Substitutions in a minibinder against a Trm112 family protein

The binder covers a largely nonpolar surface on a Trm112 family protein from a Planctomycetales bacterium, formed by the target's N-terminal helix, the loop that follows it and a pair of short strands. The starting design, a helical minibinder of 94 residues, presents its first and fourth helices to this surface.

Target sequence: MDDQWLATLRCPVSGQNLRRMTGDEHRALNEQIVAGTVFTRVGTRVQQPIDDGLCTLDGNWLYPIVAAIPQLVAAEAIELTARQSASPPVPDNSMKEVRER

Starting binder sequence: SLEELEDSKKKKKILKVILNGLYLLENKIINNDPSPEKMKKLEKIMEIYEKESKKVSSAKDARKLARKVRKLLIKNFPEYKGDPLFKYIIKAIQ

The structures are computed models, and every effect on binding is a prediction drawn from them rather than a measurement. Each variant carries a substitution in the binder and is compared with the template, the best design up to that point.

1. L24F enlarges a leucine on binder helix 1 that rests against target L9, P70 and L72. The variant ranks lower and is set aside. Phenylalanine keeps these partners and adds I69, but binder P84 leaves target Q4, and binder N32 trades packing on target T8 for a hydrogen bond to its backbone. The ring may be too bulky to fit without shifting the binder.

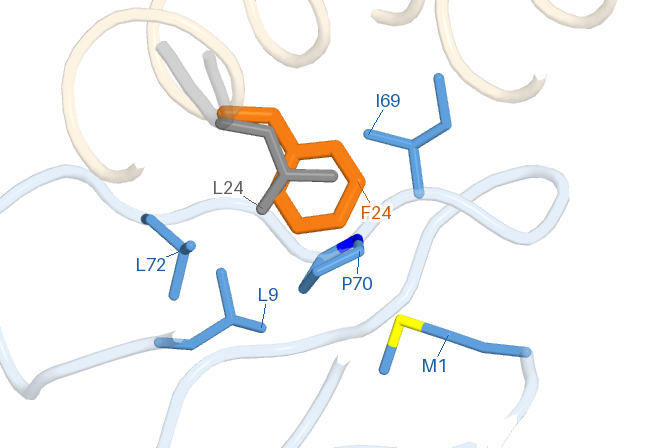
L24F with target L9, I69, P70 and L72; in the close-ups, the old side chain is gray, the new one orange and target residues blue. Dashes in these pictures mark polar contacts in a single prediction; some don't hold up in repeat predictions, and the text doesn't count them.

2. E43Q neutralizes a glutamate on helix 2 that only grazes target R99. Predicted binding is improved, and the variant becomes the template. The glutamine makes no lasting contact with the target, although binder N32 gains a hydrogen bond to the backbone of target T8. The contacts offer no clear explanation for the gain.

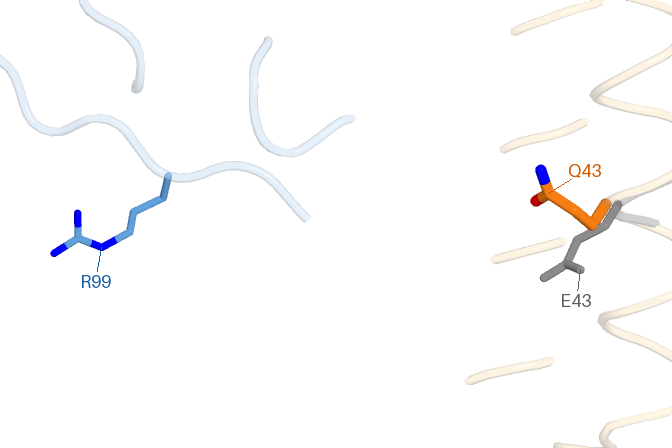
E43Q with target R99.

3. D61E lengthens an acidic side chain on helix 3 that has no stable contact with the target. The variant ranks about level with the template and is not adopted. Glutamate also stays clear of the target, which probably explains the indifference, though binder K16 loses its packing on target V66.

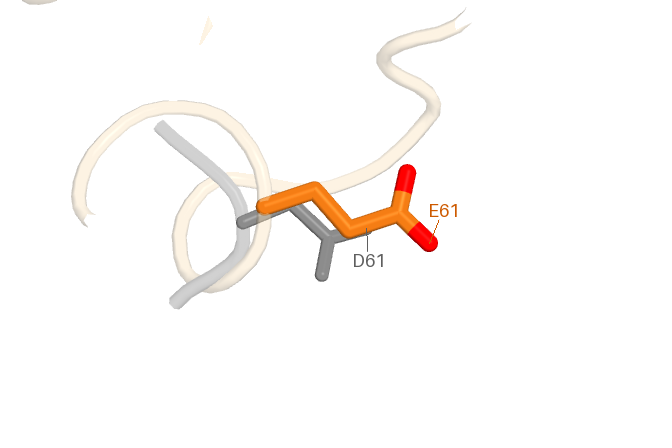
D61E, with no target residue near enough to be drawn.

4. N31L places a nonpolar side chain where a helix 1 asparagine lies against target R10. The variant is far inferior by the score and is discarded. Its placement on the target is too uncertain for new contacts to be read. A polar amide may suit the surroundings of the charged arginine better than leucine does.

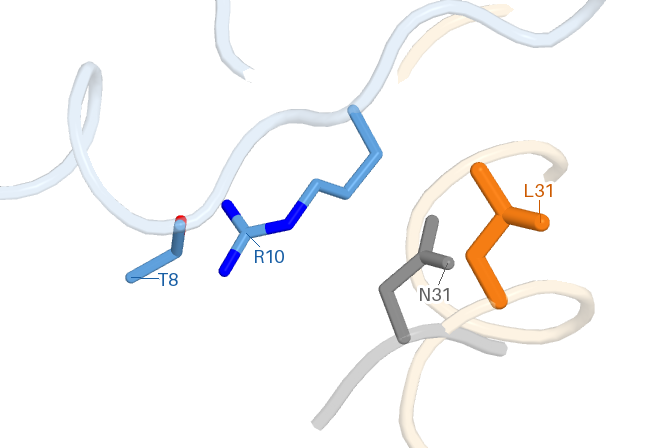
N31L with target T8 and R10.

5. N20K introduces a long, charged side chain on helix 1, where asparagine touches target I69 and Q71. Predicted binding is sharply reduced, and the template stands. No reliable bound arrangement emerges, so any reason is tentative, but lysine may find too little room between the helix and the target's strand.

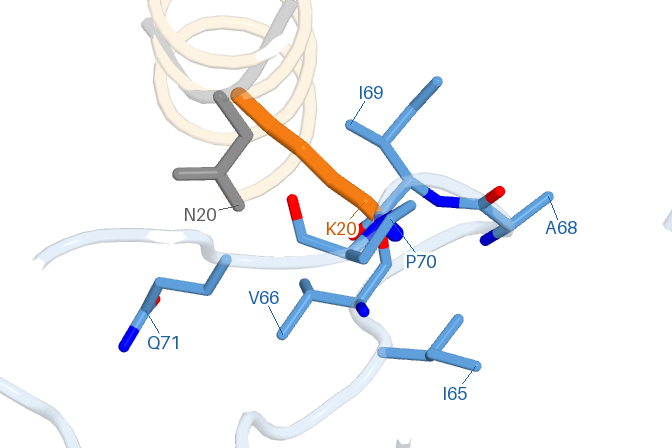
N20K laid onto the earlier design's pose, with target V66, I69, P70 and Q71.

6. L24F is now made in the template carrying E43Q, where the leucine contacts target L9, I69, P70 and L72. This variant ranks far lower and is dropped. The model cannot place it with confidence, in keeping with the idea that the ring crowds a site that leucine already fills.

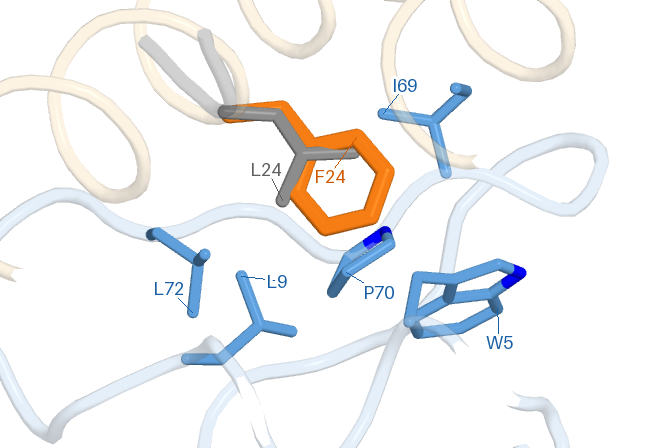
L24F with target W5, L9, I69, P70 and L72.

7. L19R gives a positive charge to a helix 1 position whose leucine makes no consistent contact with the target. The result is superior by the score, so R19 joins Q43 in the template. The arginine forms a salt bridge with target E76. Its length and charge probably let it recruit an acidic partner at the border of the nonpolar surface, which leucine could not use.

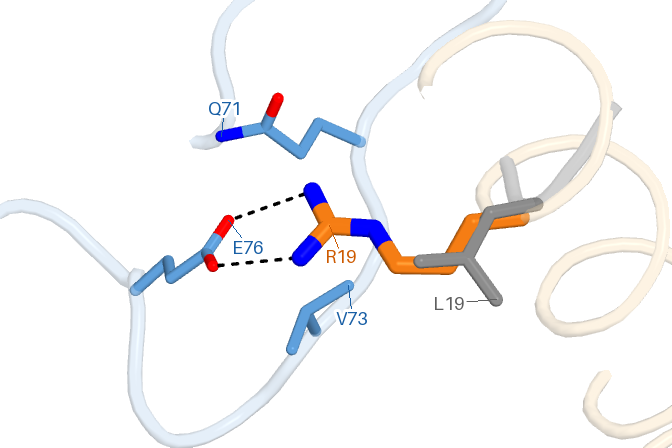
L19R with target Q71, V73 and E76.

8. L24F is made in the template that includes R19, with the leucine lying against target L9, P70 and L72. Predicted binding is reduced, and leucine stays. The ring again adds I69 to these contacts without benefit, suggesting that shape matters more here than extra nonpolar surface.

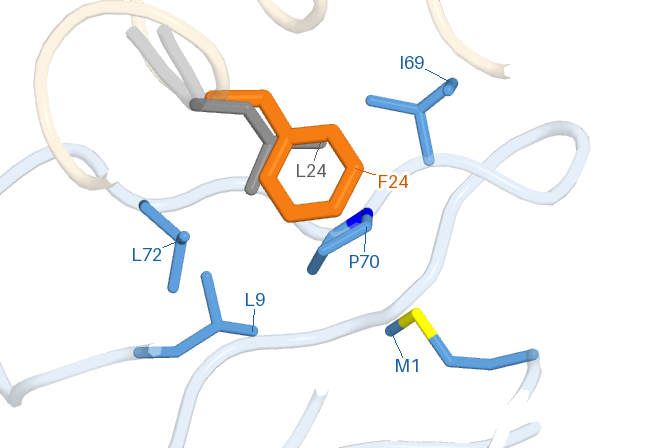
L24F with target L9, I69, P70 and L72.

9. L85F puts an aromatic ring on helix 4, where leucine sits against target W5. The variant is inferior by the score and is not kept. Phenylalanine touches both W5 and L9, while binder L24 loses target L72. The larger group may push the binder out of its fit on the neighboring patch.

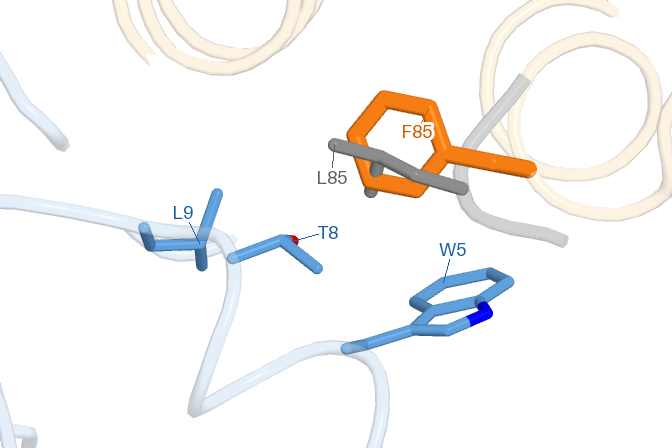
L85F with target W5, T8 and L9.

10. V17F enlarges a helix 1 valine that just brushes target A67 and I69. It ranks far below the template, which is retained. The ring settles against both residues, but binder Y88 no longer contacts I69. Phenylalanine appears to compete for space that the tyrosine uses to better effect.

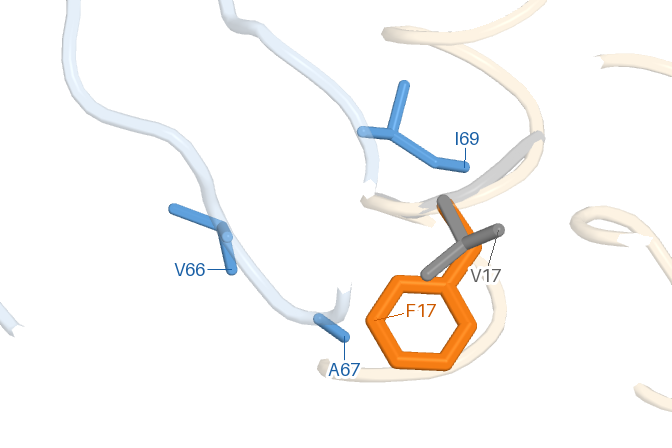
V17F with target V66, A67 and I69, the old binder laid onto the new pose.

11. A92K extends a helix 4 alanine that contacts target I69. The variant ranks higher and takes over as template. Lysine keeps I69 and also reaches A68. No salt bridge appears, so the benefit may come from its flexible hydrocarbon stem covering these residues while the charged tip remains in water.

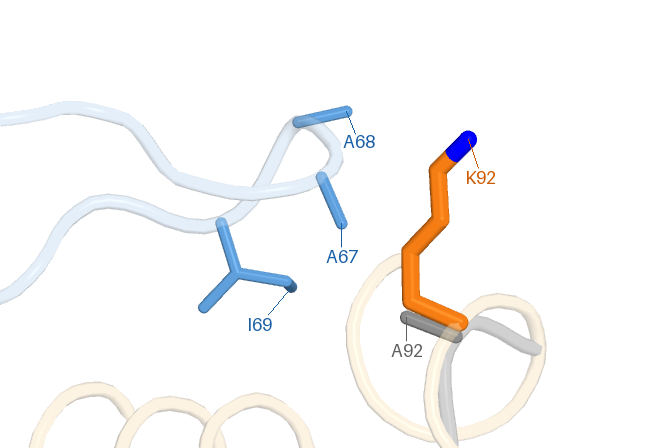
A92K with target A67, A68 and I69.

12. N20T substitutes a shorter, branched side chain for the asparagine against target I69 and Q71. Predicted binding is greatly reduced, and the substitution is rejected. Threonine touches Q71 and hydrogen bonds to it, but gives up I69, and binder K16 loses target V66. Branching next to the backbone may be awkward in so narrow a space, whatever the hydrogen bond contributes.

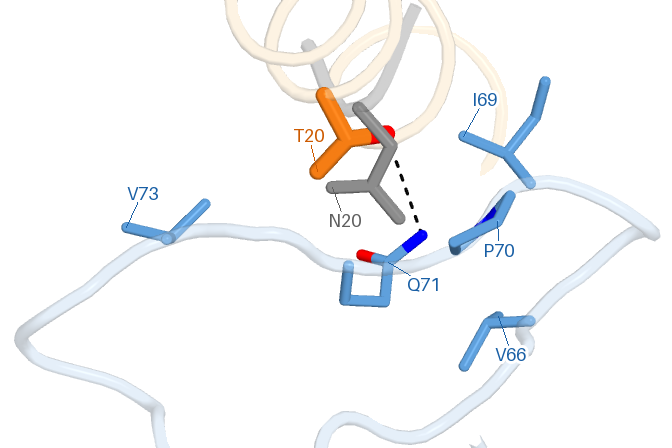
N20T with target V66, I69, P70 and Q71.

13. L85N makes the leucine beside target W5 polar, with little change in size. By the score the variant is much inferior, and the template is unchanged. Asparagine still touches W5, and binder L24 now reaches it too, but binder Y88 loses target I69. An amide is probably a poor cover for the tryptophan ring. With L85F, this suggests a need for a nonpolar group of moderate size.

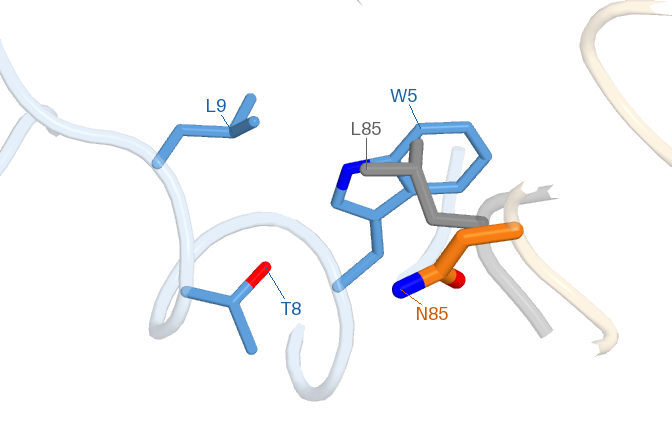
L85N with target W5, T8 and L9.

14. N20G removes the side chain that lies against target I69 and Q71. Predicted binding is improved, and the variant becomes the template. Glycine itself only skims I69, P70 and Q71, but its neighbors gain: binder K16 forms a backbone hydrogen bond with Q71, R19 also hydrogen bonds to Q71, and L24 contacts I69. Although glycine usually destabilizes helices, here it seems to let helix 1 sit closer to the target. Limited room would also account for the lysine and threonine results.

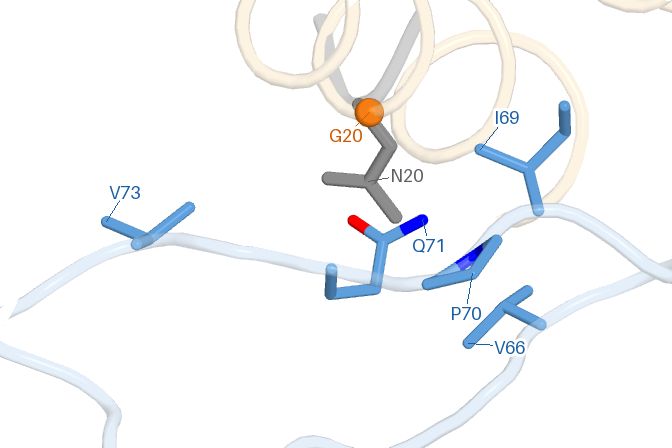
N20G with target V66, I69, P70 and Q71.

15. K16R exchanges one basic residue for another on helix 1, where lysine rests on target V66 and makes the backbone hydrogen bond with Q71. Predicted binding is essentially unchanged, so lysine is retained. Arginine preserves both interactions, presumably because it offers a similar stem. Binder R19 meanwhile swaps its hydrogen bond to target Q71 for packing on V73.

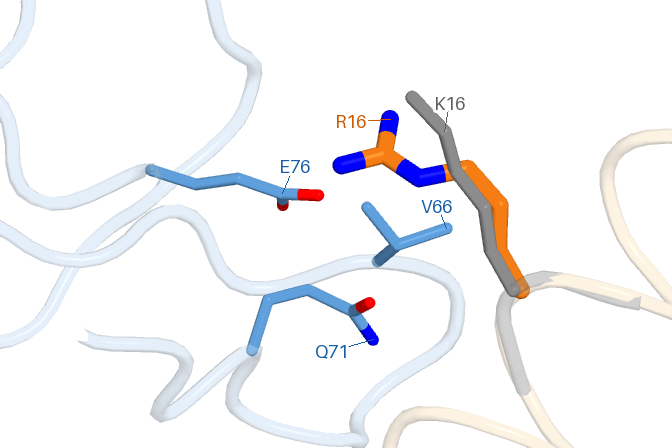
K16R with target V66, Q71 and E76.

16. K16Y replaces the same lysine, with its contacts to target V66 and Q71, by an uncharged aromatic residue. The variant is about equal by the score and is not carried forward. Tyrosine keeps both interactions and adds packing on Q71, while binder Y88 loses its packing on target A68. Positive charge appears dispensable here, provided the side chain can cover V66.

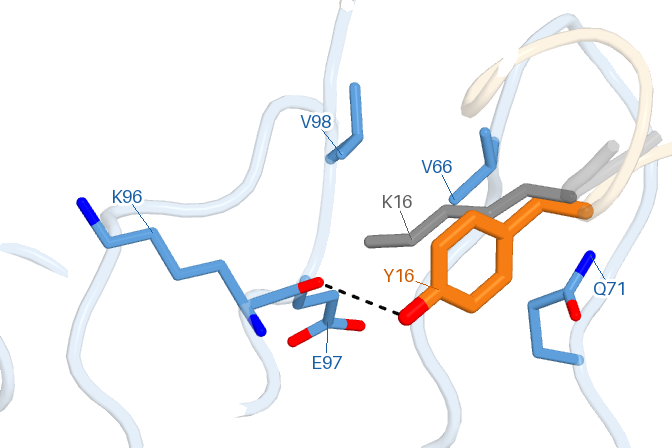
K16Y with target V66 and Q71.

The best design is variant 14, which combines L19R, N20G, E43Q and A92K. It ranks far higher than the starting design, and its interface is modeled with confidence.

Final binder sequence: SLEELEDSKKKKKILKVIRGGLYLLENKIINNDPSPEKMKKLQKIMEIYEKESKKVSSAKDARKLARKVRKLLIKNFPEYKGDPLFKYIIKKIQ

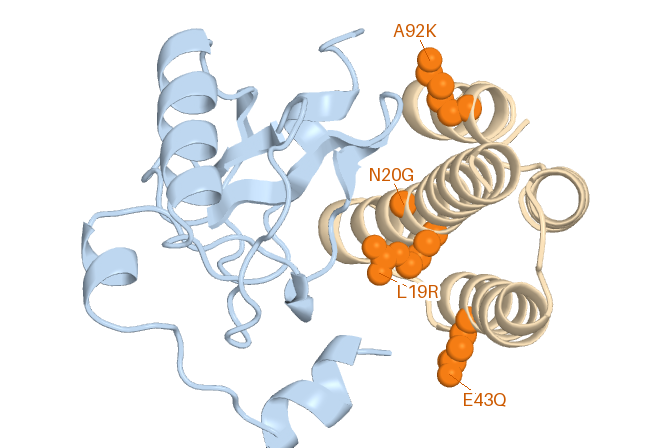
The whole final complex, with the target in pale blue, the binder in pale orange and the side chains that differ from the start as orange spheres.

The predictions favor a binder that covers this target's nonpolar surface without crowding it. At the center, binder L24 lies on target L9, I69, P70 and L72, and binder L85 lies on W5. Leucine outranks phenylalanine at both positions, and asparagine at position 85. Binder Y88 spans target W5, A68 and I69 and hydrogen bonds to the A68 backbone. Binder Y23 covers target V73, and N27 touches L9 and L72 while hydrogen bonding to the R10 backbone. These three binder residues are not varied, so their importance is inferred from contacts alone.

Facing the target's strand, the models prefer glycine at binder position 20 and valine over a ring at 17. At the margins they favor arginine at 19 to reach target Q71 and E76, lysine at 92 over I69, and asparagine at 31 beside R10, while position 16 accepts lysine, arginine or tyrosine against V66. Glutamine at 43 is preferred for no evident structural reason. The changes to avoid, on these predictions, are added bulk at 17, 24 or 85, lysine or threonine at 20, a polar group at 85 and leucine at 31.